# Substitutions in a nanobody designed against a Bradyrhizobium AMP-binding protein

The target was an AMP-binding protein from an unclassified Bradyrhizobium.

Target sequence, possibly a single domain: MSEKHNPYDVGLDKCPANFLPLTPLSFLSRTAAVYPDLTSTIYGDRSFTWAQVHERCKRFASYLRWHGVGAGDTVAAMLPNVPAMNELHFSVPMVGAALNALNVRLDPPSIAFQLDHGGAKIILVDPEFAGVITDALAQMTGPKPFVIDVDDAAFKGGKRIGEI

Starting nanobody, numbered sequentially along the chain: QVQLVESGGGLVQAGGSLRLSCAASGRTDDIAFMGWFRQAPGKERESVAAIIPIFGRKHYADSVKGRFTISRDNSKNTVYLQMNSLKPEDTAVYYCAAYVPSDEDSLDLYAYWGQGTQVTVSS

Folding the sequences together gives this model.
Amino acid sequence: MSEKHNPYDVGLDKCPANFLPLTPLSFLSRTAAVYPDLTSTIYGDRSFTWAQVHERCKRFASYLRWHGVGAGDTVAAMLPNVPAMNELHFSVPMVGAALNALNVRLDPPSIAFQLDHGGAKIILVDPEFAGVITDALAQMTGPKPFVIDVDDAAFKGGKRIGEI
Amino acid sequence: QVQLVESGGGLVQAGGSLRLSCAASGRTDDIAFMGWFRQAPGKERESVAAIIPIFGRKHYADSVKGRFTISRDNSKNTVYLQMNSLKPEDTAVYYCAAYVPSDEDSLDLYAYWGQGTQVTVSS
């Protein structure tokens, strides 16, 4: 907004190019605003409200931006079905990047190919997959992604790449 | 609004260990993530390790993987850097940083820095 109080000024006259379609991001933002205290996610003995999920996604998106991830970049993930995996579907698009959610059954040569071909800048790894990812990284021919170990107390297990 | 105090630096022989601490005070609920950085004489400051409180996500520079461990005290606003198998090239001033959102609607971050603590590794 040229004035900070004009919520409808998007910088262009109304036209098809300025159309703001429903997206996963607008869904998250709107749902968190309307139903902040409503339960969004239940995993084991933990639950998260929509407000909590939105804040978690924004904070990790801020981290990704700080790390230099943006439009044209790819973030890969090899995670099981945990809240972290679902939240990446929001955090990664928030910075304009593409998410490559790797199939957890892939072998190291296939992972290396996808990381090389997709040009992944960052990969998030659950400790369960540290071994297969370590082997895949050794087989890559291009720039290796920066590795983030996912280490939430609720999801402990396995060996971590950063601790090797 | 956020103040950081590093401690635990010192002189150590190659192969030895040190544990750095960074105590955060002030408006610590606003912190998105914290990290350790270092600056050797004549070199630019570089990232060493970071911890993102949500999910306990951690990352390390390649030069310290397997030797350094970042951790956080859940009952205190303190972040630690356990440095094992120290080498002379680890000699630097080590800084703690805390990153806080610039405003609620922005993904941009503002950095708060500690004063630094000297680590010297002798051969």

All structures and binding outcomes described here were computed, and none was measured.

## Round 1: I54E, R57Y and P101W

In CDR2, I54 lay against target R56 and R59, and R57 against target F60, L124 and I148; P101 in CDR3 had no stable contact. With all three replaced, the binder was predicted to bind better and became the incumbent. Y57 kept the arginine's partners and added target A84 and V150, a nonpolar patch that plausibly suited a ring better than a charge. W101 rested on target K58 and R59 and hydrogen-bonded to S62, while E54 only grazed the target. No single substitution could be credited.

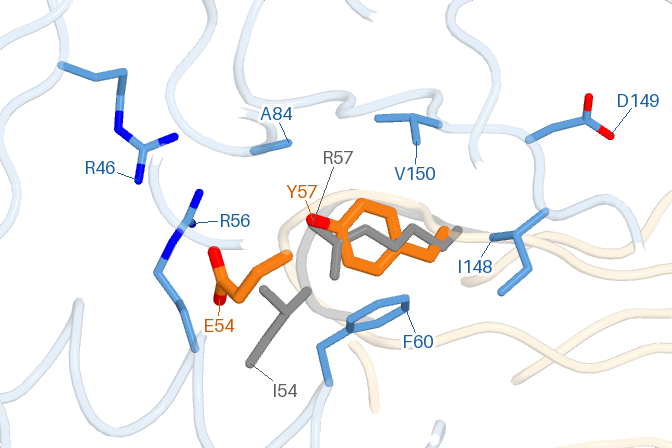
R57Y and I54E near target R56, F60, I148 and V150, with old side chains gray, new ones orange and target residues blue. The close-ups each come from a single predicted structure, whose polar contacts are dashed; the text goes by what most predictions agree on, which may be fewer bonds.

## Round 2: I31M, F33L and L107R

In CDR1, the I31 backbone hydrogen-bonded to target R59, and F33 lay against target Y63 and W66. L107 in CDR3 nestled among target K58, A61, R65 and M94. The calculations indicated that the combination strongly disfavored complex formation, and it was discarded. The variant could not be placed reliably on the target. Arginine may have been repelled by target K58 and R65, but its effect was not isolated.

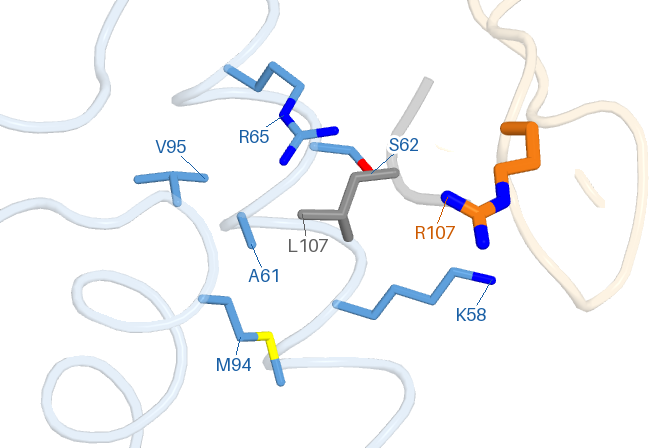
L107R, laid onto the earlier design's pose, with target K58, A61, R65 and M94.

## Round 3: K58Y

The binder's K58, in CDR2, formed a backbone-to-backbone hydrogen bond with D149 on a target strand. Under K58Y, predicted affinity held roughly steady, and the incumbent stood. Tyrosine kept that bond, touched target D151 and R160, and hydrogen-bonded to the latter. The backbone pairing seemed to matter more than the side chain.

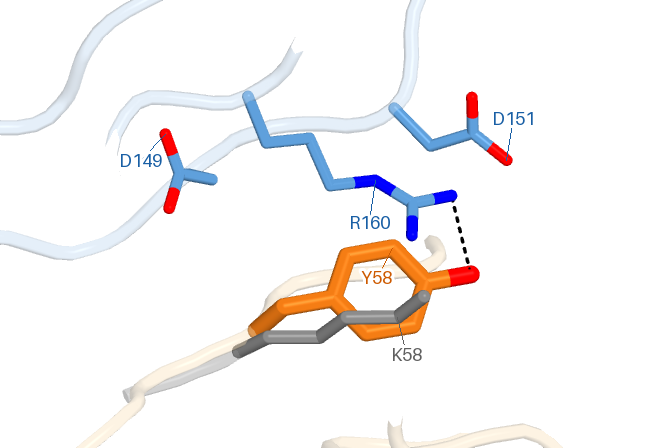
K58Y with target D149, D151 and R160.

## Round 4: G56D

G56 in CDR2 hydrogen-bonded through its backbone to that of target D151. In the model, G56D was likely a wash, and it was not retained. Aspartate preserved the bond and formed a salt bridge with target R46, but sat close to the negative charge of target D152. Attraction and repulsion may have cancelled.

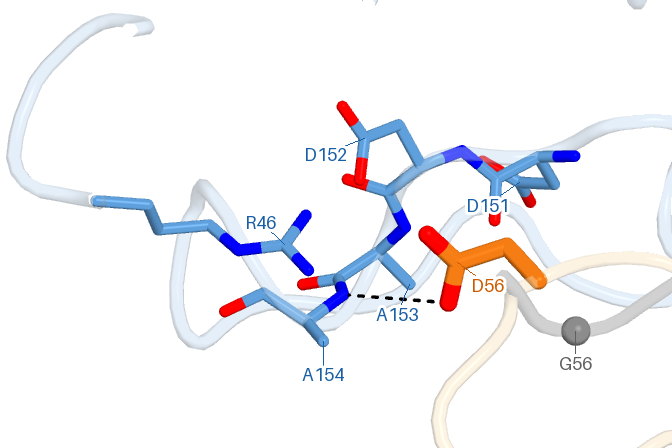
G56D with target R46, D151 and D152.

## Round 5: K58T

The binder's K58, paired with the target's D149 backbone, was next changed to threonine. By calculation, this probably made no difference to binding, and lysine stayed. T58 maintained the pairing and hydrogen-bonded to target R160, while the binder's G56 switched partners from D151 to R160. Again, the side chain appeared secondary.

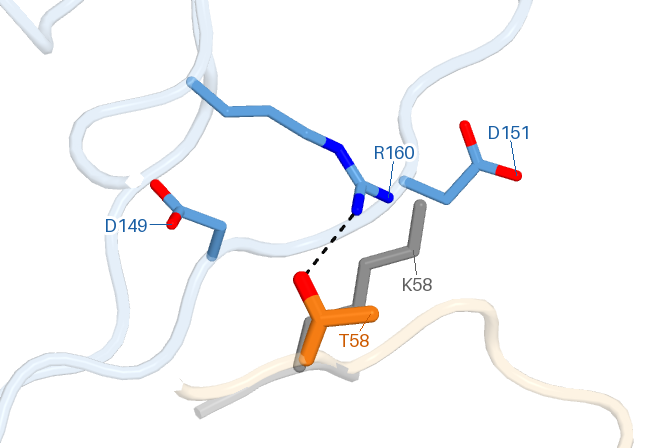
K58T with target D149, D151 and R160.

## Round 6: W101P

W101P restored the original proline in place of the tryptophan that touched target K58, R59 and S62. The binder was expected to bind about as well as the incumbent, which kept W101. Proline made no lasting contact, although CDR1 rearranged its contacts with target R59. The gain in round 1 therefore probably came from I54E, R57Y or both.

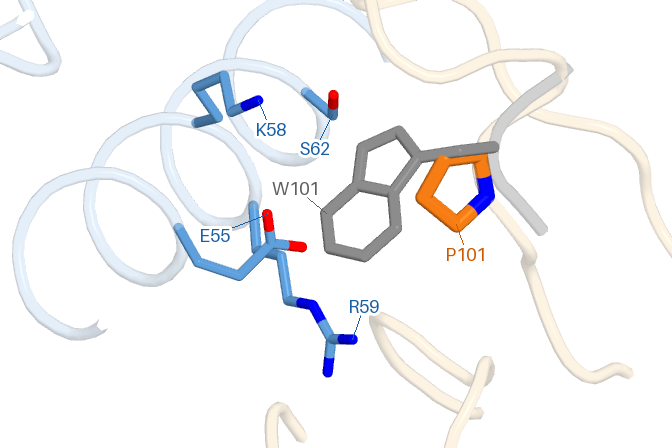
W101P with target E55, K58, R59 and S62.

## Round 7: D103E

D103 in CDR3 only brushed target K58. The calculations found D103E neutral toward complex formation, so it was set aside. The longer acid found no consistent partner, suggesting that this position lay at the margin of the interface.

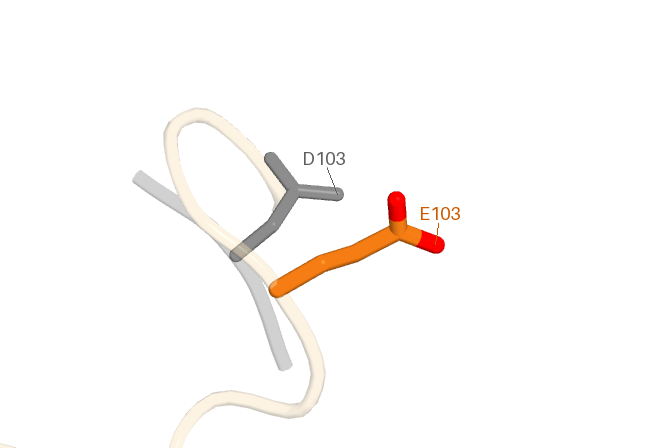
D103E, with no target residue near enough to be drawn.

## Round 8: H59N

H59 in CDR2 rested against target F146. Under H59N, computed affinity was essentially unchanged, and histidine remained. Asparagine still touched F146 and added a hydrogen bond to target Y63. Exchanging bonds to water for a bond to protein often yields little, which may have been the case here.

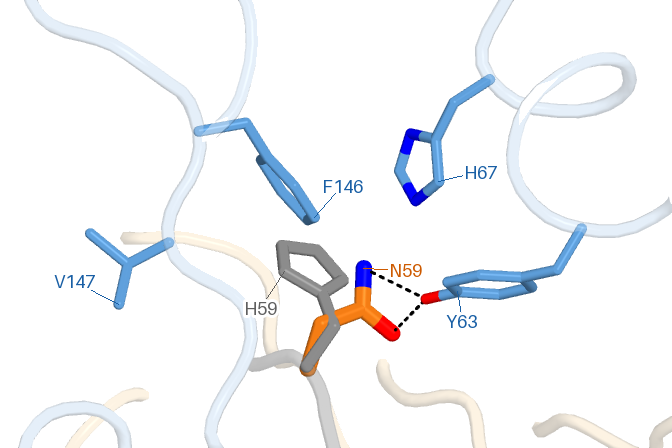
H59N with target Y63, H67, F146 and V147.

## Round 9: F33T, W101Q and D103T

F33 contacted target Y63 and W66, W101 contacted target K58, R59 and S62, and D103 skimmed target K58. Together, the substitutions were predicted to be a severe setback and were rejected. The binder shifted, and its I31 and A32 lost their backbone bonds to target R59. T33 touched Y63 but no longer W66, Q101 still bonded to S62, and T103 had no regular partner. Since positions 101 and 103 had each tolerated a change, losing the ring at 33 was the likeliest cause, though it was not tested alone.

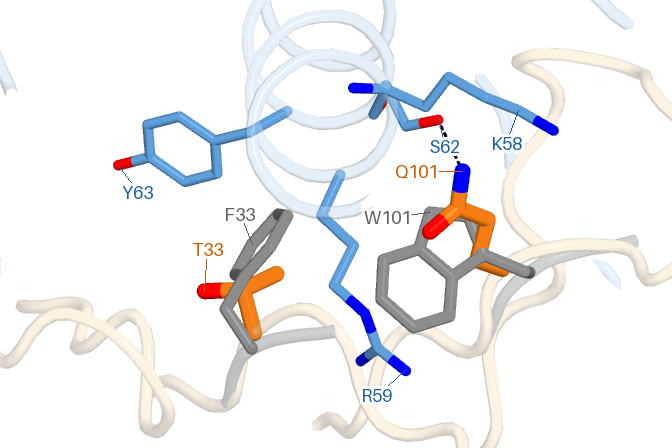
W101Q and F33T with target K58, R59, S62 and Y63, the old binder laid onto the new pose.

## Round 10: F33L

F33, lying against the rings of target Y63 and W66, was changed to leucine on its own. The model suggested that F33L impaired binding, and the incumbent was kept. Leucine reached both rings, but the binder's Y57 lost contact with target L124 and I148. A flat aromatic side chain probably fitted this surface better and helped seat CDR2. The decline was smaller than in round 2, implying that the other substitutions there had also contributed.

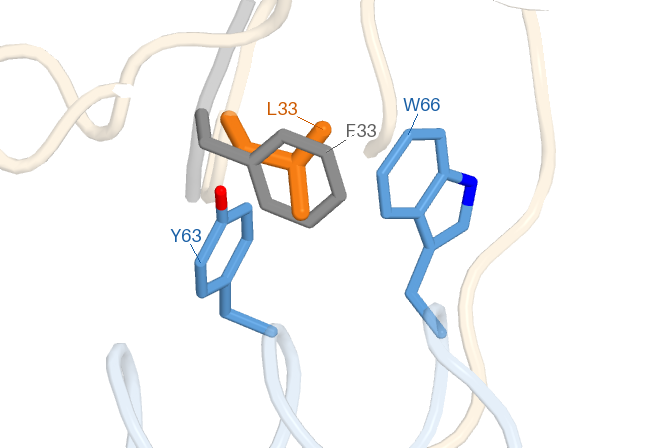
F33L with target Y63 and W66.

## Round 11: I31Y

I31 engaged target R59 through a backbone hydrogen bond. With I31Y in place, predicted binding was much the same, and isoleucine was retained. Tyrosine made the same bond and added no contact of its own, consistent with a position that worked mainly through its backbone.

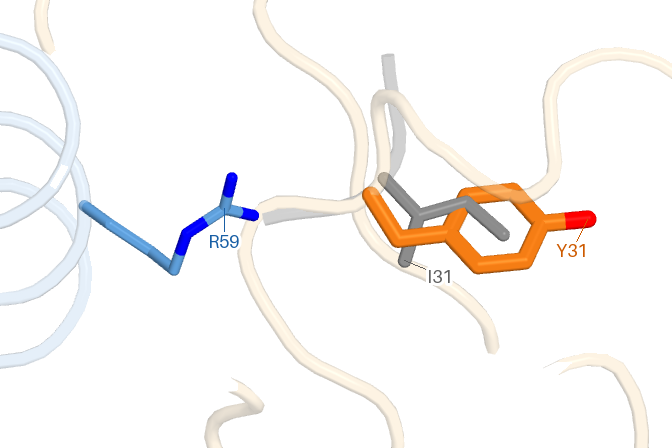
I31Y with target R59.

## Round 12: A32V

The backbone of A32, in CDR1, also hydrogen-bonded to target R59. The calculations indicated that A32V favored complex formation, and the variant became the incumbent. Valine pressed against R59 in place of that bond, and the binder's L107 gained packing against target S62, although G56 lost its bond to target D151. The larger nonpolar group plausibly filled space beside the arginine's aliphatic stem.

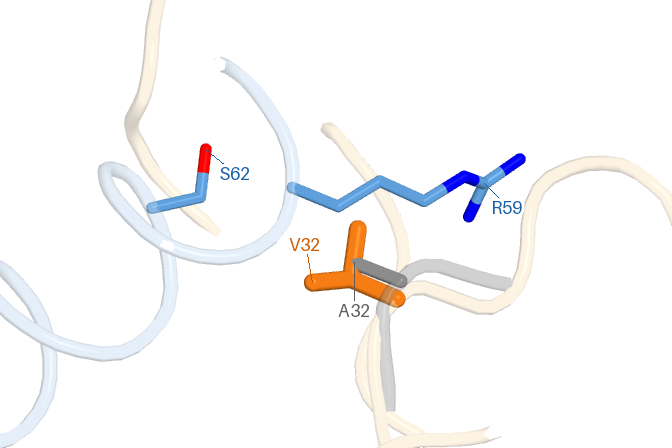
A32V with target R59 and S62.

## Round 13: K58R

The binder's K58 still paired with the backbone of target D149. Under K58R, modelled affinity barely moved, and the substitution was dropped. Arginine kept the pairing and added a salt bridge to target D151. As with tyrosine and threonine, extra side-chain contacts brought no evident benefit, perhaps because this edge was exposed to solvent.

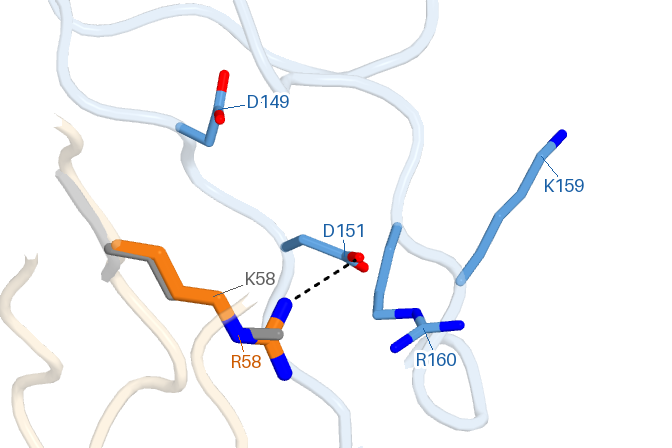
K58R with target D149, D151, K159 and R160.

## Round 14: H59R

In the current incumbent, H59 touched target Y63 and F146 and hydrogen-bonded to Y63. H59R was predicted to be neither a gain nor a loss, so histidine stayed. Arginine retained only the F146 contact. Together with H59N, this suggested that the bond to Y63 was dispensable.

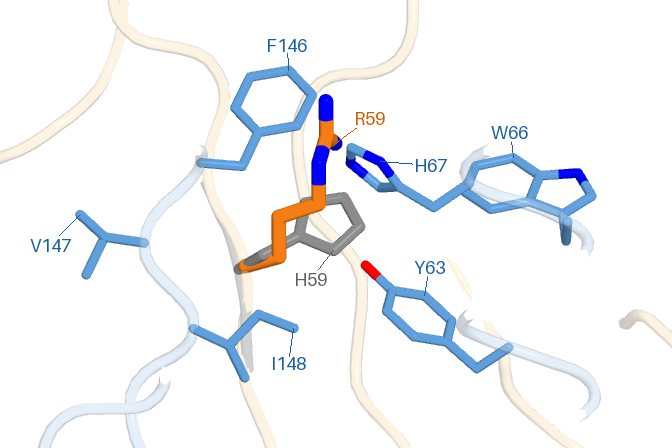
H59R with target Y63, W66, F146 and V147.

## Round 15: F55L

F55 in CDR2 leaned on target R56. According to the calculations, F55L improved binding greatly, and it was adopted. Leucine kept R56 and also reached target F60. Elsewhere, the binder's V32 met target S62, E54 settled against target R59, and H59 hydrogen-bonded to the target's V147 backbone. The smaller, branched side chain probably let the loop sit closer to the helix.

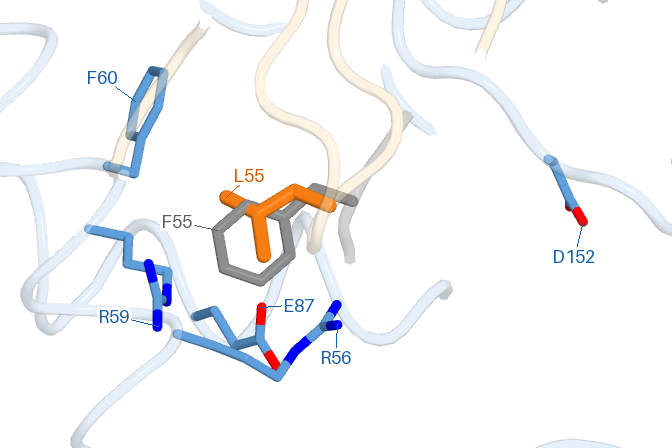
F55L with target R56, R59, F60 and E87.

## The final design and what the predictions favored

The best design carried A32V, I54E, F55L, R57Y and P101W. It was predicted to bind far better than the starting nanobody, with a confidently modelled interface.

Final sequence: QVQLVESGGGLVQAGGSLRLSCAASGRTDDIVFMGWFRQAPGKERESVAAIIPELGYKHYADSVKGRFTISRDNSKNTVYLQMNSLKPEDTAVYYCAAYVWSDEDSLDLYAYWGQGTQVTVSS

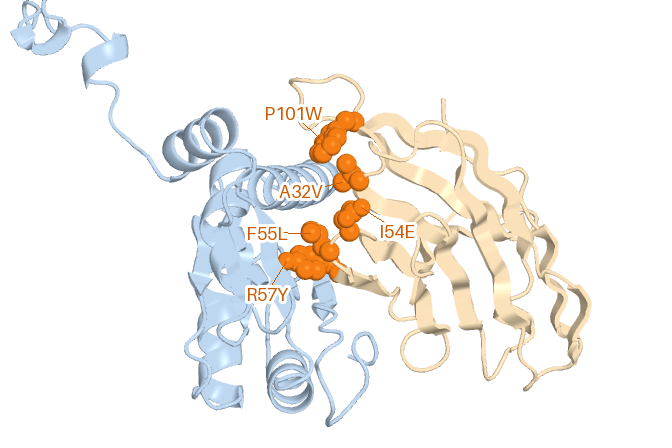
The final complex, with the target pale blue, the binder pale orange and the side chains that differ from the start as orange spheres.

The predictions favored close nonpolar packing along the target helix from R56 to W66: valine at binder position 32 against R59, phenylalanine at 33 against Y63 and W66, and leucine at 55 against R56 and F60. Tyrosine at 57 covered the patch around target F60, L124 and I148, although its benefit was never separated from that of E54. In CDR3, L107 and L109 packed on the same helix and D108 formed a salt bridge with target R65, but none was varied alone.

Binder positions 31 and 58 contributed backbone hydrogen bonds and tolerated other side chains, as did positions 56, 59, 101 and 103 when changed singly. New salt bridges and hydrogen bonds around CDR2 brought no predicted gain on their own. The predictions argued against removing the ring at 33 or keeping the bulkier phenylalanine at 55 and, more tentatively, against placing a positive charge at 107 beside target K58 and R65.